The target is shikimate kinase from Bacillota.

Target sequence: MTGNIVLCGFMGCGKTSVGRRAAKLLGRELCDLDKYIEQREGLSITEIFARFGEQGFRQREARAVEEVSRQAGLVVASGGGTVLFPHNVELFHQNGAVILFLDVPLPALQERLKNDKRRPLLQKPNRRQVIEELFYQRAPLYRAAADITVDAGAPPVVVARRIVNLGL

Starting minibinder: MKLTKKQERLAKHAIALARNGARIAKQIKKNGDESVREFADDFIFLLSSLAEAVKENFSPEQVKLLIALFIAEYKKALKDDDDD

Predicted starting complex, target first:
């Protein structure tokens, strides 16, 4: 009832768009964790990695998770790696959060990402194969970290209603 | 082995990571190590994080069992062609 709902998943799964709609339907606030980190640090995610490396980013991410998890009634759109680190999962759970994996089938991810120009990894000639390999490497990890897997192969409003219907 | 919910989650994570490691190893054999460098770096970092959590939440005897499970799952995944 007052615990946070944390969304995780592969790139293109709709964490922010689904999260925004679910938050609206539930009367909750959306927290985009990457934006929270950027506001807290006064730097972009890219700048944090460049200055402080992966370890420095993960320390800052963990601190942000600690701060966010102490709030109540949020829908949190987590970063791509946030829930892959057990410490962050523990922080969310200590304060009663439920972690949802937004599971999008590979064919749907391929379609959603076919015109993505934001991610350098996807600008390579073999992008379909790259997406497939990333999917098989990451999806089982998200599923293992999450409390509930949600079928997210539908438009965001449909997925958001599925989340509301969990009765969380 | 009777586990708490937290321990069950960490065990599930270890199994998933063992299978992830096997997939990386298969890719190295098939396409060379350059093809998976970034995945291998991620794997090492995630494994280190998991190891810390395991030390904090399992007894030394339970850790031995979890390592055995990890190795068994890794070996099984290496032999399993369904993940290709």
């Amino acid at each position: 009832m007052t615990g946070n709902i944390v969304l995780c998943g592969f790139m293109g799964c709709g964490k922010t768009s689904v999260g925004r709609r679910a938050a609206k339907l539930l009367g909750r606030e959306l927290c985009d964790l990457d934006k929270y980190i950027e506001q807290r640090e006064g730097l972009s995610i890219t700048e944090i990695f460049a200055r402080f490396g992966e370890q420095g980013f993960r320390q800052r991410e963990a601190r942000a998770v600690e701060e966010v998890s102490r709030q109540a009634g949020l829908v949190v759109a987590s970063g791509g790696g946030t829930v892959l680190f057990p410490h962050n999962v523990e922080l969310f759970h200590q304060n009663g959060a439920v972690i949802l994996f937004l599971d999008v089938p590979l064919p749907a991810l391929q379609e959603r990402l076919k015109n993505d120009k934001r991610r350098p990894l996807l600008q390579k000639p073999n992008r379909r194969q790259v997406i497939e390999e990333l999917f098989y490497q990451r999806a089982p990890l998200y599923r293992a970290a999450a409390d509930i897997t949600v079928d997210a192969g539908a438009p965001p409003v449909v997925v958001a209603r599925r989340i509301v219907n969990l009765g969380l | 082995m009777k586990l708490t919910k937290k321990q069950e989650r960490l065990a599930k994570h270890a199994i998933a990571l063992a299978r992830n490691g096997a997939r990386i190893a298969k890719q190295i054999k098939k396409n060379g190590d350059e093809s998976v460098r970034e995945f291998a770096d991620d794997f090492i970092f995630l494994l280190s994080s998991l190891a810390e959590a395991v030390k904090e939440n399992f007894s030394p005897e339970q850790v031995k069992l979890l390592i055995a499970l990890f190795i068994a799952e890794y070996k099984k995944a290496l032999k399993d062609d369904d993940d290709d």

Nothing here rests on a binding experiment; every structure and outcome is a prediction.

## Candidate 1: positions 23 and 38

The binder's arginine 23 changes to lysine and glutamate 38 to alanine. Arg23, in helix 1, forms a salt bridge with the target's Glu133 and lies against Tyr136 and Gln137. Glu38, in helix 2, only grazes the target's Leu121.

Computed binding is essentially unchanged, so the starting design remains the running best. Lys23 just brushes Tyr136, and Ala38 makes no lasting contact. The lost salt bridge may be dispensable.

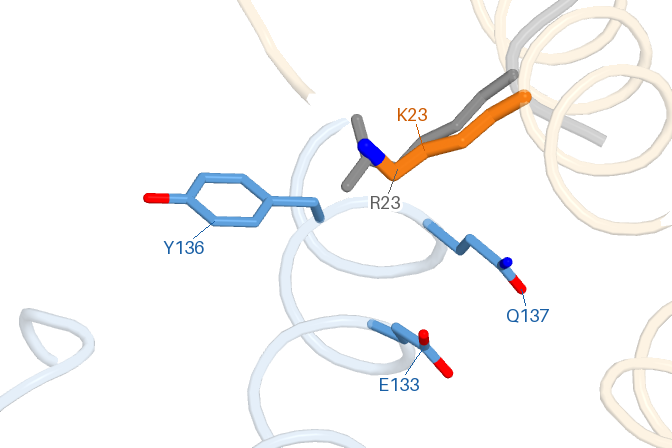
Arginine 23 to lysine near the target's Glu133, Tyr136 and Gln137, with the old side chain gray, the new one orange and target residues blue. Only one of the repeated predictions is pictured each time, with dashes for its possible hydrogen bonds; the discussion ignores those that don't recur across predictions.

## Candidate 2: positions 6 and 46

Here lysine 6 becomes glutamine and leucine 46 becomes glycine. Lys6, in helix 1, pairs with the target's Glu90, while Leu46, in helix 2, rests on its Leu84 and Phe85.

The pair is predicted to weaken binding, and no reliable pose emerges. Glutamine gives up a charge, while glycine removes hydrophobic surface and tends to loosen helices. Either could be responsible.

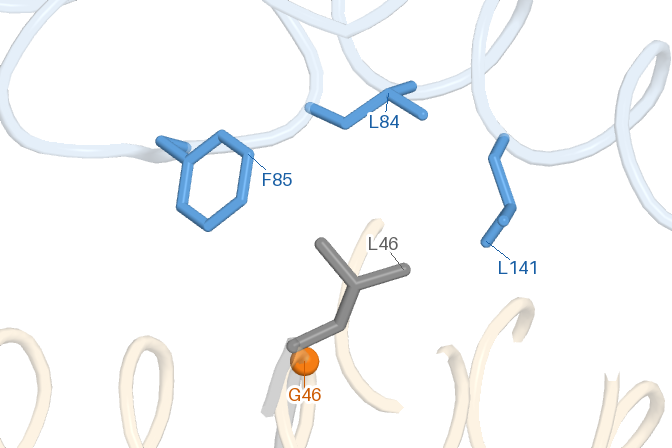
Leucine 46 to glycine, overlaid on the earlier pose near the target's Leu84, Phe85 and Leu141.

## Candidate 3: positions 20 and 46

This candidate swaps asparagine 20 to aspartate and leucine 46 to phenylalanine. From helix 1, Asn20 hydrogen-bonds to the target's Gln137, including its backbone.

It ranks lower, with its placement uncertain. Aspartate cannot donate a hydrogen bond as asparagine does, and phenylalanine may be too bulky for leucine's spot.

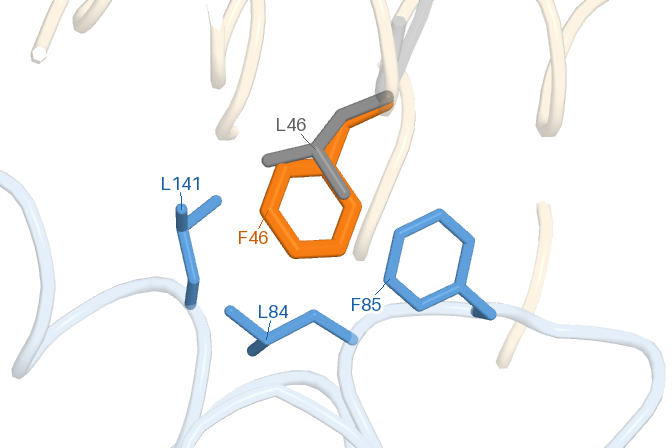
Leucine 46 to phenylalanine, overlaid on the earlier pose beside the target's Leu84 and Phe85.

## Candidate 4: positions 9 and 24

Both swaps are in helix 1: arginine 9 to lysine and isoleucine 24 to threonine. Arg9 touches the target's His93 and pairs with Asp147; Ile24 skims Gln137.

The calculation disfavors this candidate and cannot place it confidently. Lysine keeps the charge but may miss arginine's reach, and threonine could make the helix less stable.

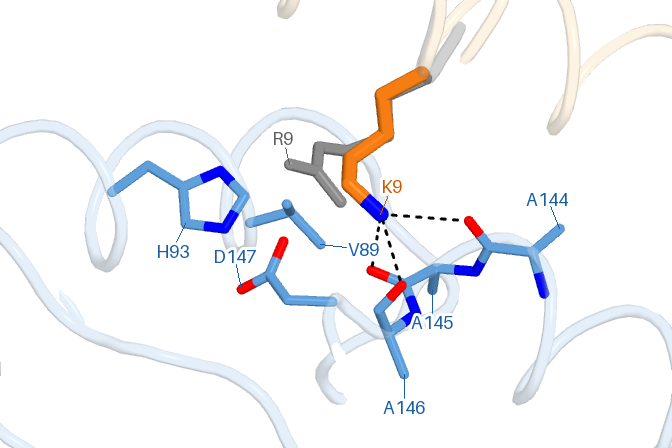
Arginine 9 to lysine near the target's Val89, His93 and Asp147.

## Candidate 5: positions 9 and 23

The swap of arginine 9 to lysine returns, now with arginine 23 to glutamate, at the position that pairs with the target's Glu133.

Computed binding goes down, without a dependable pose. Glu23 could repel Glu133, though Lys9 is also a suspect, since it appears in both this candidate and the previous one.

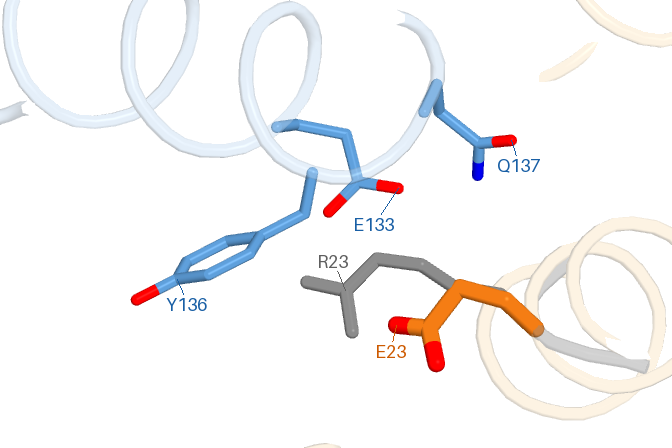
Arginine 23 to glutamate, overlaid on the earlier pose near the target's Glu133, Tyr136 and Gln137.

## Candidate 6: positions 13 and 39

Next come histidine 13 to glutamine and phenylalanine 39 to tyrosine. His13, in helix 1, sits against the target's Pro86. Phe39, in helix 2, covers its Glu133, Leu134 and Gln137.

This candidate is predicted to bind much more tightly and becomes the running best. Gln13 lies on Ala144 and Ala145, while Tyr39 keeps Leu134 and Gln137. The binder's Ala16 gains contact with the target's Leu141, and Arg9 trades His93 for Val89. The binder's Gln27 loses a hydrogen bond to Glu133, and Phe45 leaves Arg58. Slender glutamine may let helix 1 settle more snugly, but tyrosine could share the credit.

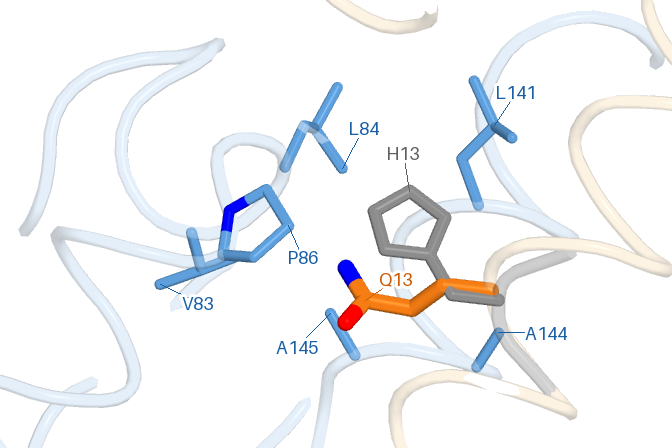
Histidine 13 to glutamine among the target's Pro86, Ala144 and Ala145.

## Candidate 7: positions 13 and 24

Now glutamine 13 becomes tryptophan and isoleucine 24 becomes alanine. Gln13 rests on the target's Ala144 and Ala145, and Ile24 is just within reach of Gln137.

Predicted binding falls sharply. Trp13 meets Pro86, Val89 and Ala145 but leaves Ala144, while Ala24 has no steady partner. The large ring may prop helix 1 away from the surface.

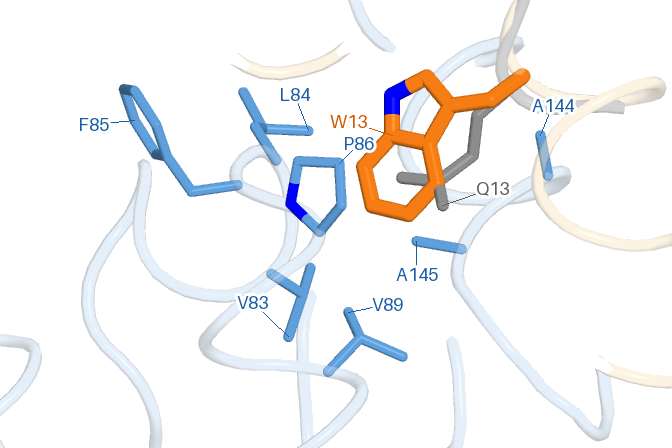
Glutamine 13 to tryptophan near the target's Pro86, Val89, Ala144 and Ala145.

## Candidate 8: positions 16 and 84

The binder's alanine 16 changes to arginine and its terminal aspartate 84 to glutamine. Ala16, in helix 1, sits on the target's Leu141, whereas Asp84 hardly reaches Tyr136.

The candidate ranks far lower and has no trustworthy pose. Arginine is the likelier cause, being long and charged where a methyl group met a hydrophobic surface.

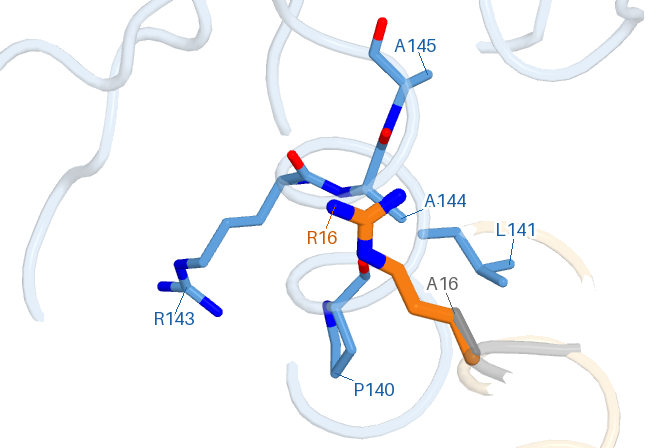
Alanine 16 to arginine, overlaid on the earlier pose near the target's Pro140, Leu141 and Ala144.

## Candidate 9: positions 45 and 46

Two helix 2 neighbors change, phenylalanine 45 to glutamate and leucine 46 to serine. Phe45 contacts the target's Glu54, Gln55 and Phe85, and Leu46 shares Phe85 while also touching Leu84.

These swaps are predicted to weaken binding greatly, leaving the pose unresolved. They probably strip the hydrophobic cover from Phe85, and Glu45 could also repel Glu54.

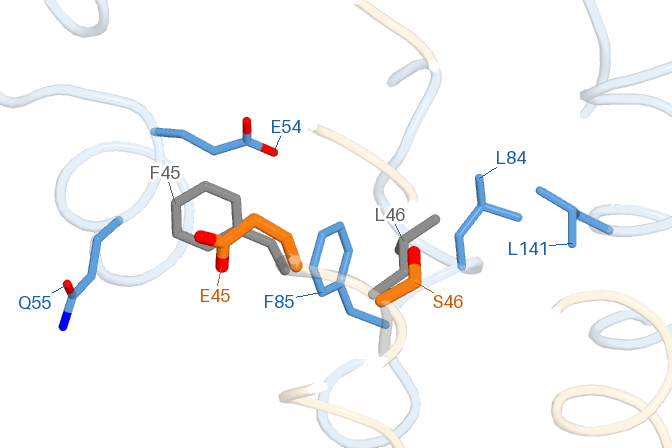
Phenylalanine 45 to glutamate and leucine 46 to serine, overlaid on the earlier pose around the target's Glu54, Leu84 and Phe85.

## Candidate 10: positions 42 and 53

Also in helix 2, aspartate 42 becomes methionine and alanine 53 becomes asparagine. Asp42 forms a salt bridge with the target's Arg138, and Ala53 touches its Pro86.

The calculation strongly disfavors the pair. Met42 lies on Phe85 with no salt bridge, and Asn53 still meets Pro86. Methionine may be too large for this spot, or asparagine too polar against the proline ring.

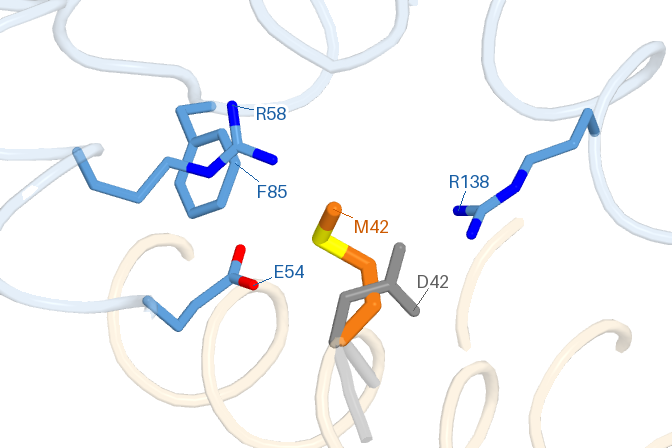
Aspartate 42 to methionine near the target's Glu54, Phe85 and Arg138.

## Candidate 11: positions 16 and 46

The swaps are alanine 16 to glutamine, over the target's Leu141, and leucine 46 to methionine, over its Leu84 and Phe85.

This version is predicted to bind more weakly. Gln16 adds contact with Pro140, and Met46 with Leu141. The binder's Gln13 leaves Ala144 and hydrogen-bonds to the target's Leu84 backbone. Two longer side chains converging on Leu141 may disturb an already close fit.

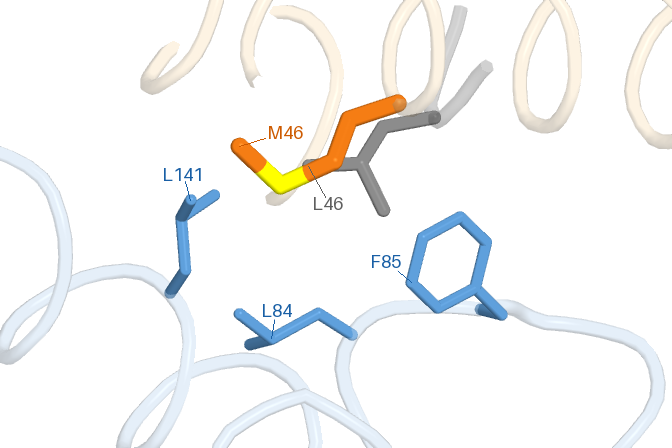
Leucine 46 to methionine against the target's Leu84, Phe85 and Leu141.

## Candidate 12: positions 41 and 45

In helix 2, aspartate 41 changes to asparagine and phenylalanine 45 to leucine. Asp41 has no consistent target contact, while Phe45 spans Glu54, Gln55 and Phe85.

Computed binding goes up, and both swaps join the running best. Asn41 hydrogen-bonds to the target's Glu54, and Leu45 stays against Glu54 and Phe85. Replacing a negative charge with a hydrogen-bond donor plausibly suits the glutamate, although leucine may also fit better.

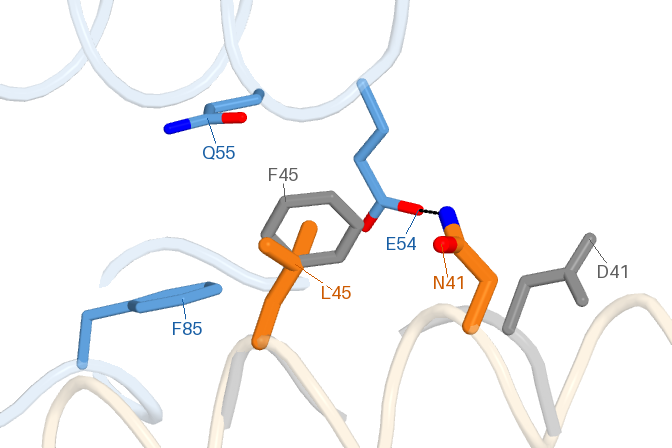
Phenylalanine 45 to leucine and aspartate 41 to asparagine beside the target's Glu54, Gln55 and Phe85.

## Candidate 13: positions 10 and 16

This candidate takes leucine 10 to asparagine and alanine 16 to glutamate. These helix 1 residues rest on the target's Pro86 and Leu141, respectively.

It ranks much lower, and no convincing pose appears. Both swaps put polar groups against nonpolar surfaces, likely shedding water with little in return.

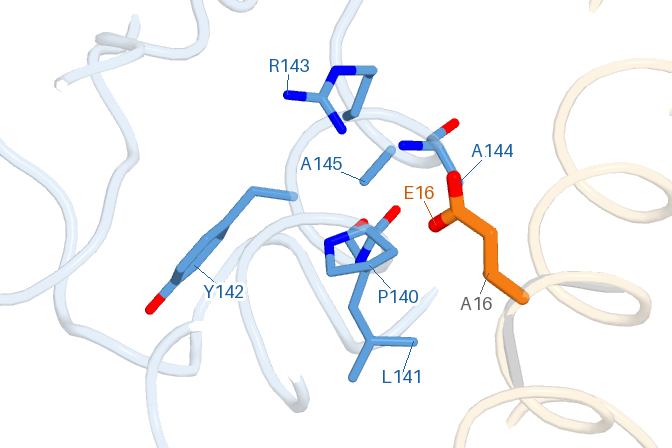
Alanine 16 to glutamate, overlaid on the earlier pose near the target's Pro140, Leu141 and Ala144.

## Candidate 14: positions 13 and 39

Here glutamine 13 becomes arginine and tyrosine 39 becomes lysine. Gln13 covers the target's Ala144 and Ala145, and Tyr39 its Leu134 and Gln137.

The swaps are predicted to weaken binding. Arg13 hydrogen-bonds to the backbone of the target's Val83 and Leu84 and touches Pro86 and Ala145. Lys39 pairs with Glu133, while the binder's Arg23 and Arg9 lose salt bridges to Glu133 and Glu90. The new polar contacts apparently fail to repay these losses and the missing aromatic packing.

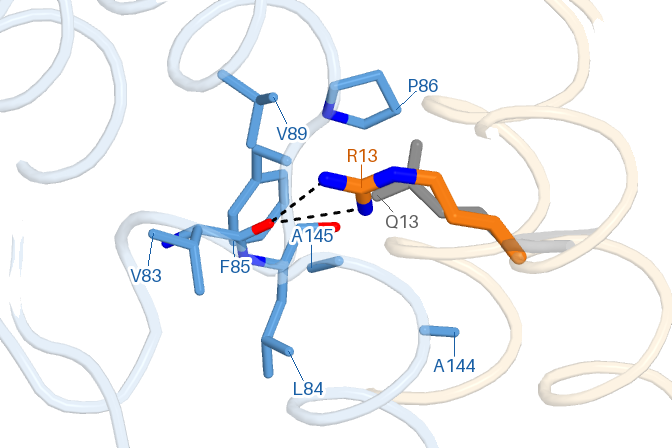
Glutamine 13 to arginine near the target's Val83, Leu84, Pro86 and Ala145.

## Candidate 15: positions 27 and 41

The next swaps are glutamine 27 to arginine and asparagine 41 to glutamine. Gln27, in helix 1, grazes the target's Glu133, and Asn41 hydrogen-bonds to its Glu54.

Computed binding holds about level, and neither swap is kept. Arg27 forms a salt bridge with Glu133, the binder's Lys12 gains contact with Ala144, and Gln41 lets go of Glu54. The effects may cancel, or each may be small.

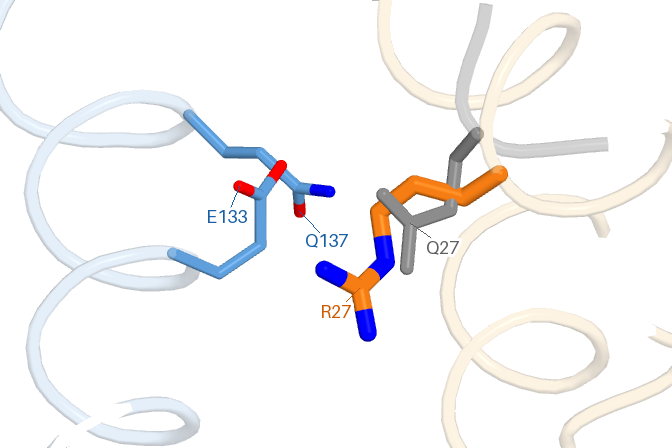
Glutamine 27 to arginine near the target's Glu133 and Gln137.

## Candidate 16: positions 27 and 42

This time glutamine 27 becomes histidine and aspartate 42 becomes threonine. Gln27 brushes the target's Glu133. Asp42 pairs with its Arg138 but also sits near the like-charged Glu54.

The calculation favors this candidate, making it the running best. His27 still only brushes Glu133. Thr42 gives up the salt bridge to pack against Glu54 and hydrogen-bond with it, and the binder's Leu50 now reaches Pro86. Replacing repulsion with a compact polar partner is the likeliest explanation, though threonine is not tested alone.

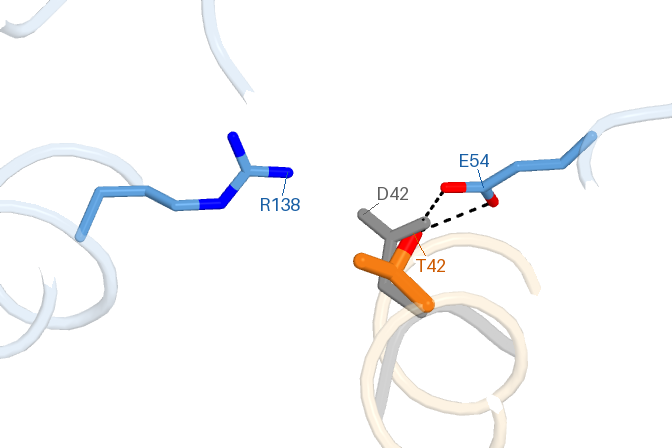
Aspartate 42 to threonine near the target's Glu54 and Arg138.

## Candidate 17: positions 46 and 50

Within helix 2, leucine 46 changes to arginine and leucine 50 to isoleucine. Leu46 lies on the target's Leu84 and Phe85, and Leu50 on its Pro86.

Predicted binding drops steeply, with no credible pose, so neither swap is kept. Arginine probably forces a charge into the hydrophobic patch, and isoleucine's branching may add strain.

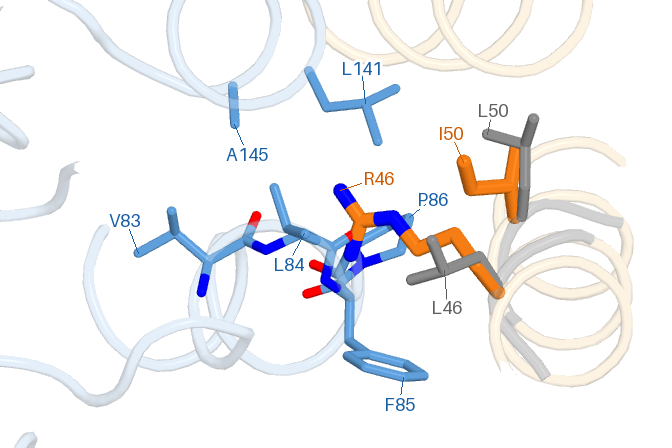
Leucine 46 to arginine and leucine 50 to isoleucine, overlaid on the earlier pose around the target's Leu84, Phe85 and Pro86.

## The overall best

Candidate 16 is the overall best, predicted to bind far more tightly than the start, with a confidently modelled interface. It carries six swaps, which give it Gln13, His27, Tyr39, Asn41, Thr42 and Leu45.

Final sequence: MKLTKKQERLAKQAIALARNGARIAKHIKKNGDESVREYANTFILLLSSLAEAVKENFSPEQVKLLIALFIAEYKKALKDDDDD

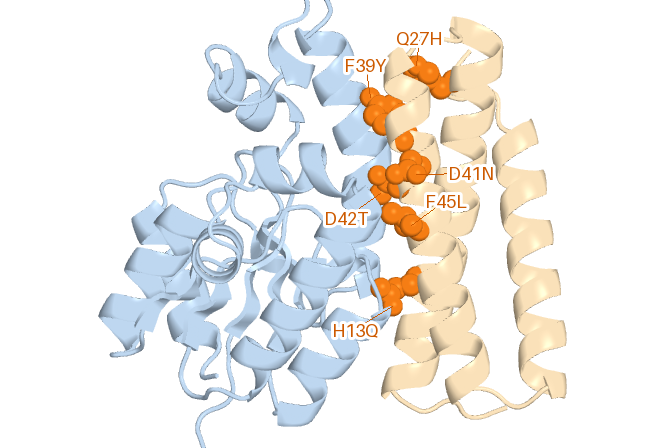
The final complex, with the target pale blue, the binder pale orange and side chains that differ from the start as orange spheres.

## What this target wants

Every swap came in a pair, so single-position preferences are inferences. The predictions favor hydrophobic cover for the target's Leu84, Phe85 and Pro86, supplied by the binder's leucines 10, 45, 46 and 50 together with Ala53. Every candidate that replaces Leu46 ranks lower.

Along the target's Leu141, Ala144 and Ala145, they favor a close fit, with tiny Ala16 and slender Gln13 on the binder. Binder Tyr39 lays a ring on Leu134 and Gln137, and Asn20 hydrogen-bonds to the Gln137 backbone.

Near the target's Glu54, the calculation prefers neutral polar residues, Asn41 and Thr42, to aspartates. The binder's Lys6 and Arg9 pair with Glu90 and Arg23 with Glu133, though salt bridges to Glu133 show no clear benefit.

The predictions argue against bulk at binder positions 13 and 16, polar or charged groups on the hydrophobic patch, and acids facing the target's glutamates.